# Fitting a minibinder to a bacterial transposase

The starting design is a 78-residue minibinder whose two helices lie against a helical stretch of a bacterial transposase.

Target sequence: MPSKTYTEEFRRDAVALYENSPGVSINALAAELGVNRNTLQIWVRKYGTGARTTTSTEAASQTPTSVTDAERIRQLERENARLKEERDILRKAAKYFAEETTW

Starting design: SEAEKEARKRRLRRDKRELKALYERAARKVKRRIRRARARGASASLLRRLERKLRAKRRAYRFFLNELNRLLREVDAD

Structure prediction before any mutation:
């Protein structure tokens, strides 16, 4: 099993996404990214600019100012996942049939 | 949007055609091997091995086709 590691770029991108999505809770974003909530919270404290200050509970209860941006990002990520799934099906099929022709 | 859904359907239908072509090319190669083996008087066990290989390719084709058909149905359920 490969060990879980995260690049510096991935960590900073995750924090930027969180700070640019004021209506999205840290729990929701962690689930979307497949990252432990506590891990993402540590990254936000370490790499954050303070754009979403205070505790995550109080920030989550505030009136959102960029909800449509967060919704658009989630929509694009879902579409990206769909496109990858579609391409992966054909990639796997091509690999399978190519391997079978030699054996 | 309806235009986006139609574009996704068109892409998936193209993928189904590509999948069929991949399968048919691979299946033809195995079928030629079976014909050559029969002409040489190959053992029943060798012929059964080759026929199992062809059946495995049909099963794999159906698996991948079902995955593409599921995605195609999901476009309309969006």
């Amino acid at each position: 099993m490969p060990s879980k590691t995260y690049t510096e770029e991935f960590r900073r991108d995750a924090v930027a996404l969180y700070e640019n999505s004021p209506g999205v809770s840290i729990n929701a974003l962690a689930a979307e990214l497949g990252v432990n909530r506590n891990t993402l919270q540590i990254w936000v404290r370490k790499y954050g600019t303070g754009a979403r200050t205070t505790t995550s509970t109080e920030a989550a209860s505030q009136t959102p100012t960029s909800v449509t941006d967060a919704e658009r990002i989630r929509q694009l990520e879902r579409e990206n996942a769909r496109l990858k799934e579609e391409r992966d099906i054909l990639r796997k099929a091509a690999k399978y049939f190519a391997e079978e022709t030699t054996w | 949007s309806e235009a986006e859904k139609e574009a996704r359907k068109r892409r998936l239908r193209r993928d189904k055609r590509e999948l069929k072509a991949l399968y048919e090319r691979a299946a033809r190669k195995v079928k030629r091997r079976i014909r050559r083996a029969r002409a040489r008087g190959a053992s029943a066990s060798l012929l059964r091995r080759l026929e199992r290989k062809l059946r495995a390719k049909r099963r794999a084709y159906r698996f991948f086709l079902n995955e593409l058909n599921r995605l195609l149905r999901e476009v309309d359920a969006d």

At one end, binder R8, R11 and R70 form salt bridges with target E79, E86 and E85. In the middle, binder F64, L68 and L71 rest on the target surface from E85 to A93. Farther along, binder Y23, A26 and A60 meet the target's aromatic pair, Y96 and F97.

Nothing here is measured: the structures, and the changes in binding, come from a prediction model's assessment of each variant. Each round mutates the running best, initially the starting design, and is compared with it.

## Along the target helix

What happens with A26V and Y61E? The calculation strongly disfavors them, and the binder can no longer be placed reliably. Binder A26 lies against target F97, which Y61 grazes. Valine may crowd the ring, or glutamate may put charge in a nonpolar spot.

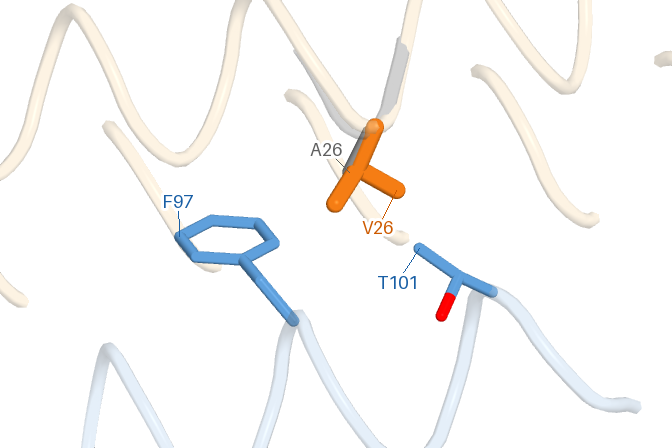
A26V overlaid on the earlier pose near target F97 and T101, with the old side chain gray, the new one orange and target residues blue. Only one of the repeated predictions is pictured each time, with dashes for its possible hydrogen bonds; the text goes by what most predictions agree on, which may be fewer bonds.

How do R11I and A56W fare? They are disfavored. Binder R11 packs against target L83 and pairs with E86, whereas isoleucine only brushes E86. Binder W56 reaches target E32, outside the main site, which apparently does not make up for the lost salt bridge.

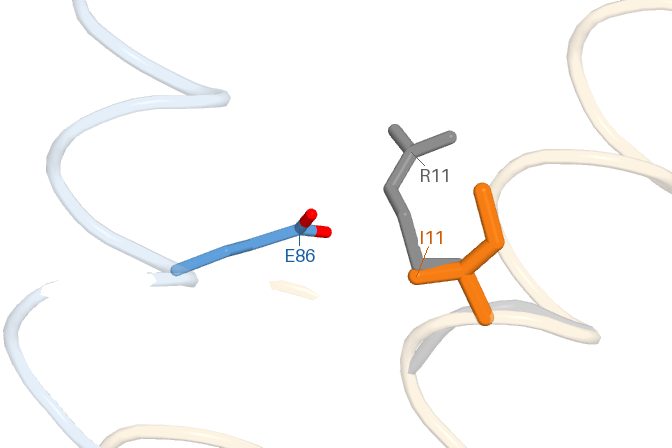
R11I beside target E86, with the old binder overlaid on the new pose.

What about A26L with F64L? The calculation disfavors the pair and yields no dependable pose. Leucine adds bulk against target F97 at binder position 26 and removes an aromatic ring from target K92 and A93 at position 64. Either could spoil the fit.

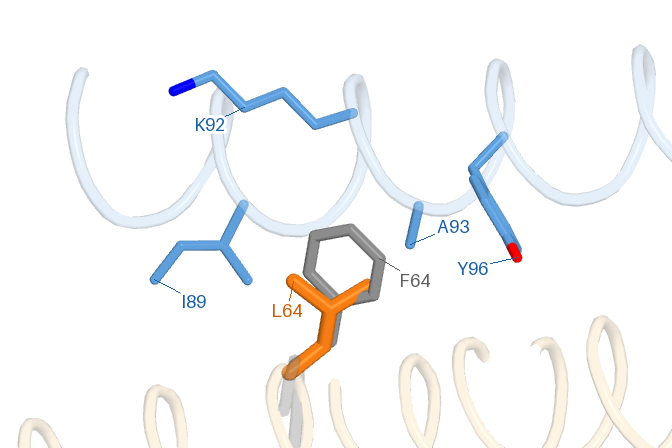
F64L overlaid on the earlier pose near target I89, K92, A93 and Y96.

Where do L19N, E67D, R70Q and L71K lead? This set is disfavored, with the binder's placement uncertain. It removes the charge pairing with target E85 and changes two neighbors of target I89. It also puts polar asparagine near target L90, A93 and F97, plausibly a poor match for that oily patch.

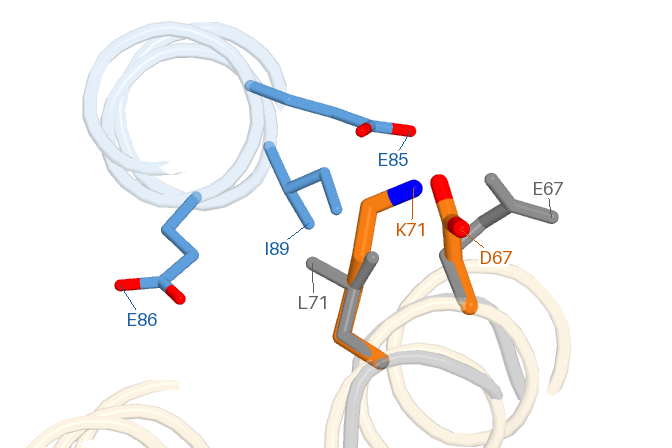
L71K and E67D overlaid on the earlier pose near target E85, E86 and I89.

## Around the target's glutamates

What do D15S and L71I do? The calculation favors them, and both enter the running best. Binder D15 places a negative charge near target E86, while serine hydrogen-bonds to E86 and packs against L90. Binder I71 keeps leucine's contacts with target E85 and E86 but loses I89. Relief of repulsion is a likely explanation, though neither mutation is tested alone.

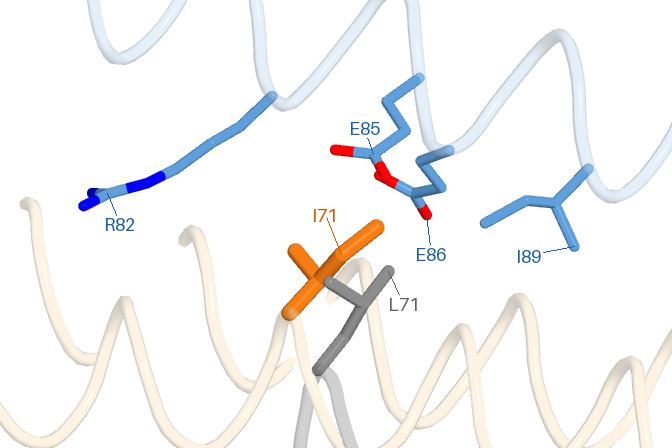
L71I among target R82, E85, E86 and I89.

How are R8Y and Y23D received? They are strongly disfavored, and no trustworthy pose emerges. The first removes a salt bridge to target E79. The second replaces a ring resting on target F97 with a short, charged side chain, probably ill suited to an aromatic face.

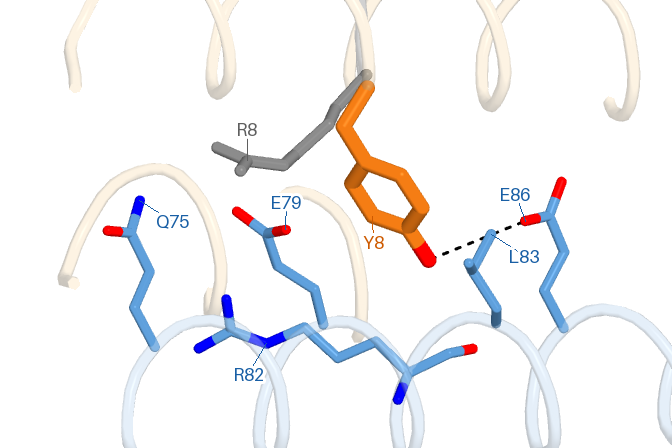
R8Y near target Q75, E79, R82, L83 and E86.

And R8M, L19F, E67R and L68V? The calculation disfavors these by a wide margin, leaving the pose unresolved. Arginine at binder position 67 could in principle ease repulsion with target E85. However, the set also removes the bridge to target E79, shortens a side chain touching I89 and adds bulk near L90.

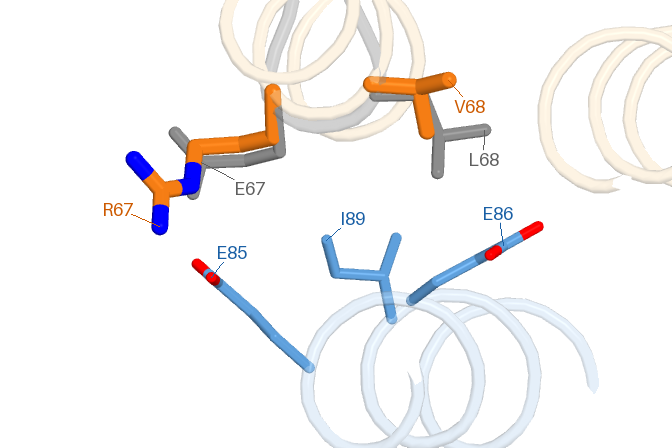
E67R and L68V overlaid on the earlier pose near target E85, E86 and I89.

What follows from R8H, L19I, I71N and V75W? The variant is disfavored, despite new contacts. Binder I19 packs against target L90 and A93, N71 hydrogen-bonds to target E85, and W75 lies on target E79 and R82. Those gains may be outweighed by binder H8 losing touch with the target and F64 leaving target I89.

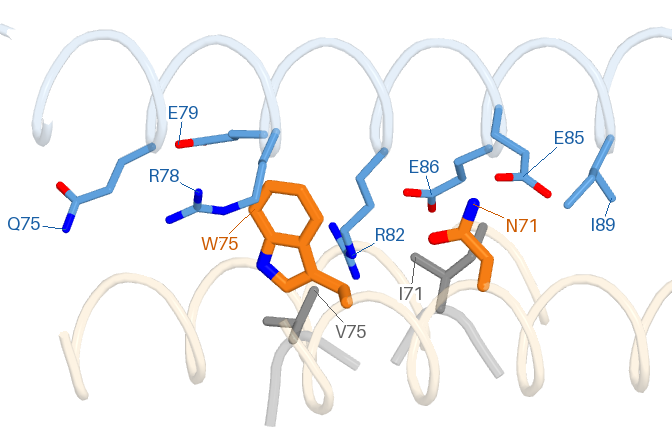
I71N and V75W near target R78, E79, R82, E85 and E86.

How does the binder take L12N, L50Y, E67Y and D78M? The calculation disfavors them, and the pose shifts. Binder N12 and Y67 hydrogen-bond to target E86 and E85, respectively, and Y50 reaches target W103. Meanwhile, binder position 78 loses its salt bridge to target R82, R70 loses its bridge to target E85, and S15 loses its hydrogen bond. The exchange appears to be a poor one.

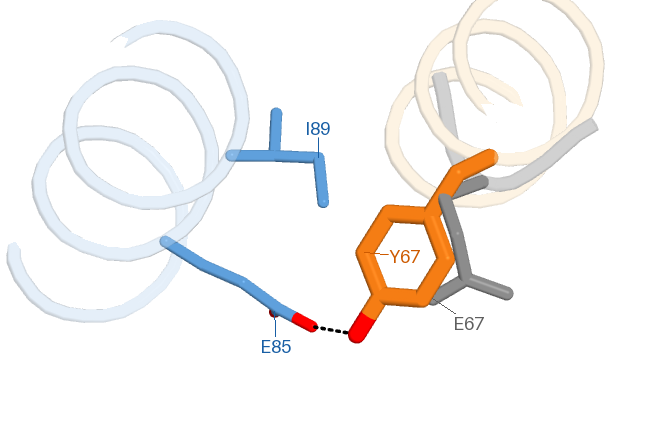
E67Y beside target E85 and I89.

What is the effect of A26G and I71S? They are heavily disfavored, with no reliable placement. Both shrink side chains that touch the target, at F97 and at E85 and E86, and glycine also tends to destabilize helices. Every replacement of binder A26 has been in a disfavored variant, suggesting that alanine fits well, although each came with another mutation.

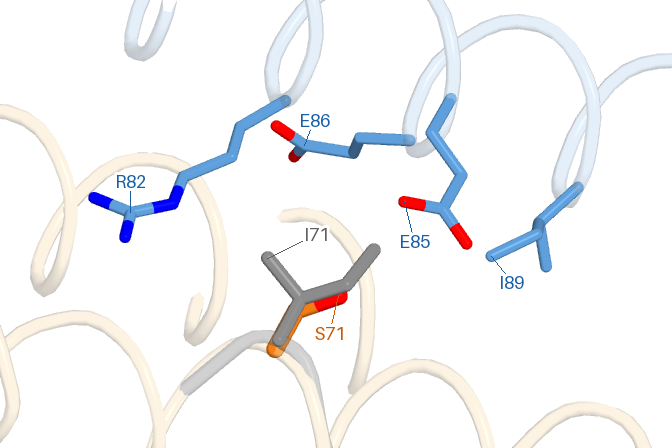
I71S overlaid on the earlier pose near target R82, E85, E86 and I89.

What of R8N and I71Y? The calculation disfavors this pair. Binder N8 makes no lasting contact in place of the bridge to target E79. Binder Y71 packs against target R82 and E86 but leaves E85, and binder L12 slips off E86. A medium-sized aliphatic side chain may suit position 71 better.

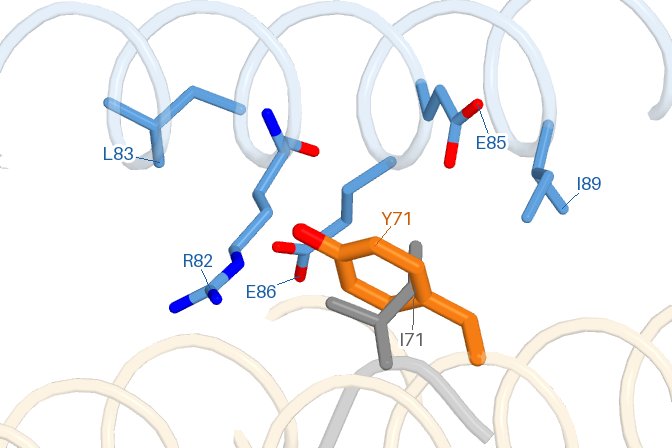
I71Y among target R82, L83, E85, E86 and I89.

## The target's aromatics and their neighbors

How do R8E and F64W compare? Favored by the calculation, both join the running best. Binder E8 trades the bridge to target E79 for one to R82, though it stays near E79's like charge. Position 8 may therefore need a charged partner more than a particular sign. Binder W64 keeps phenylalanine's contacts with target I89, K92, A93 and Y96, and its larger ring reaches F97. Binder D78 also gains a bridge to target R78. Either mutation could account for the gain.

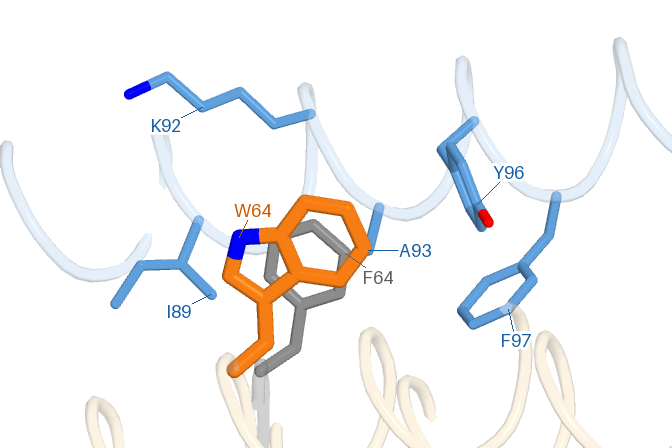
F64W against target I89, K92, A93, Y96 and F97.

What comes of R33K and K53R? The calculation is essentially indifferent, so neither is carried forward here. Binder K33 gains a salt bridge to target E100, and R53 keeps the one lysine makes. Both positions lose their packing against target W103, so gain and loss may cancel.

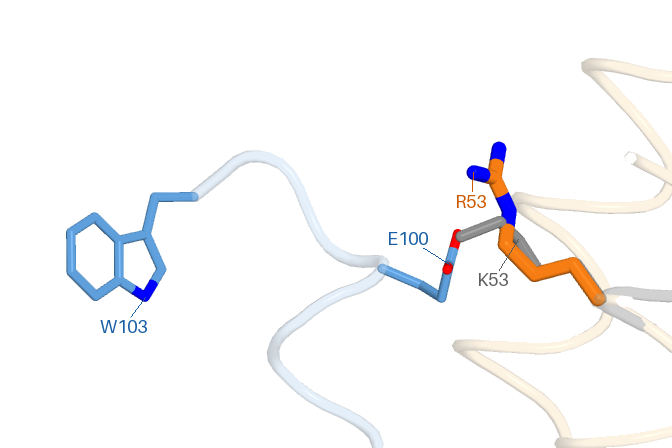
K53R near target E100 and W103.

Where do E4G, L19W, L68Y and E74I leave the design? It is strongly disfavored and has no dependable pose. The set removes a like charge near target E85, but also binder E4's salt bridge to target R72. Large rings at binder positions 19 and 68 may overfill the space near target L90 and I89.

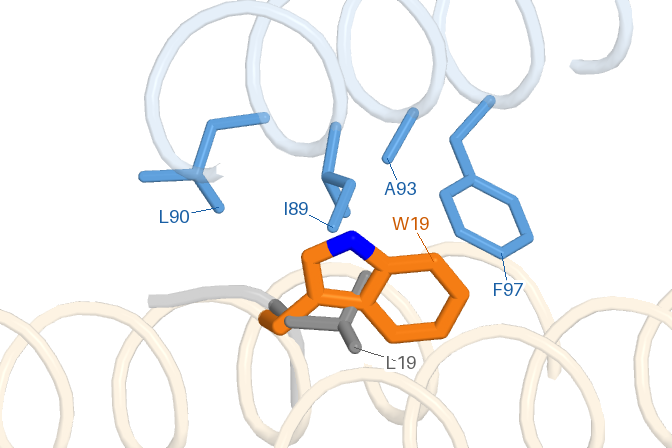
L19W overlaid on the earlier pose near target I89, L90, A93 and F97.

What changes with L12G and V75Q? The calculation disfavors them. Binder Q75 touches target R82 as valine does, but G12 only skims target E86, where leucine packs. Binder E8 loses its bridge to target R82, and S15 leaves target L90, suggesting that this end of the interface loosens.

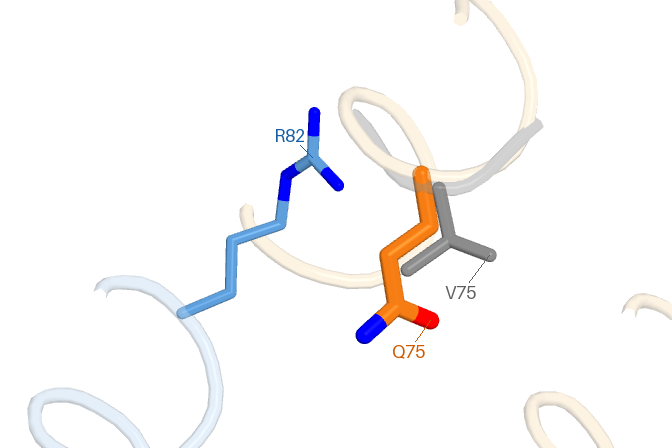
V75Q beside target R82.

How do K29H, K53R, K57A and A60M turn out? The calculation favors the set, which becomes the running best. Binder H29 keeps the contact with target T101, packs against W103 and hydrogen-bonds to its backbone. Binder V30 gains packing on W103, and R33 a bond to its backbone. Binder R53 holds target E100 and W103, M60 touches Y96 as alanine does, and A57 gives up lysine's bridge to E100. Closer enclosure of W103 plausibly explains the gain, but no single mutation can be credited.

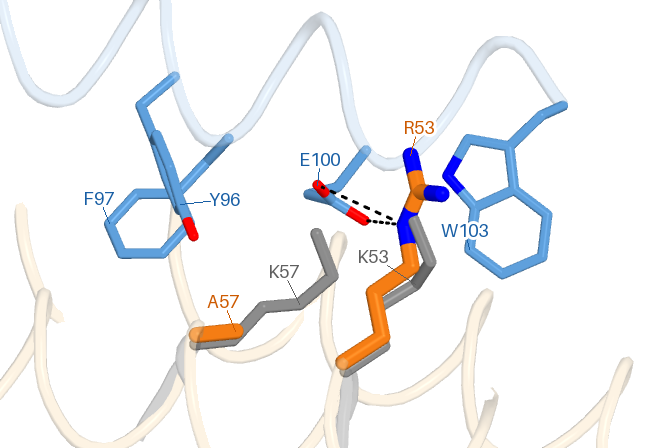
K53R and K57A near target Y96, F97, E100 and W103.

What happens with A57G and M60L? They are neither favored nor disfavored to any clear degree, and the running best stands. Binder G57, like alanine, only brushes target Y96 and F97. Binder L60 keeps target Y96 and adds target L17 and L33. The contacts do not explain why this brings no gain.

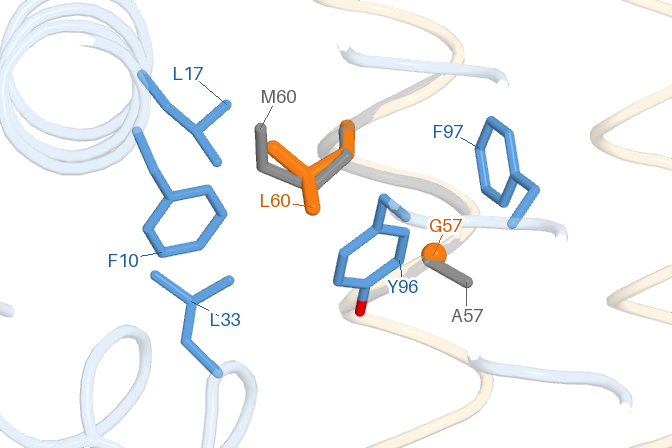
M60L and A57G near target F10, L17, L33, Y96 and F97, with the old binder overlaid on the new pose.

## What this target wants

The best design carries R8E, D15S, K29H, K53R, K57A, A60M, F64W and L71I. The calculation favors it strongly over the start, and its predicted interface is confident.

Final design: SEAEKEAEKRRLRRSKRELKALYERAARHVKRRIRRARARGASASLLRRLERRLRAARRMYRFWLNELNRILREVDAD

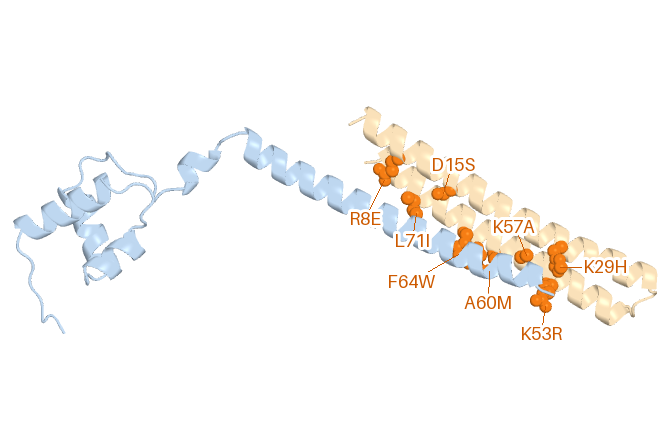
The final complex, with the target pale blue, the binder pale orange and side chains that differ from the start as orange spheres.

Because mutations come in groups, these preferences are inferences. At the charged end, the predictions favor salt bridges from binder E8 and D78 to target R82, from R11 to target E86, and from R70 to target E85. They also favor a small, neutral hydrogen-bond donor at binder position 15, and aliphatic side chains at 12, 68 and 71.

In the middle, the predictions favor a broad aromatic at binder position 64, spanning target I89 to F97, with binder Y23 and a small A26 against F97. At the far end, they favor surrounding target W103 with binder H29, V30, R33 and R53, combining packing with backbone hydrogen bonds.

The changes to avoid, by the same predictions, are glycine at binder positions 12 and 26, bulk at 19 and 26, charge in place of the tyrosines near target F97, and loss of a salt bridge without compensating contacts.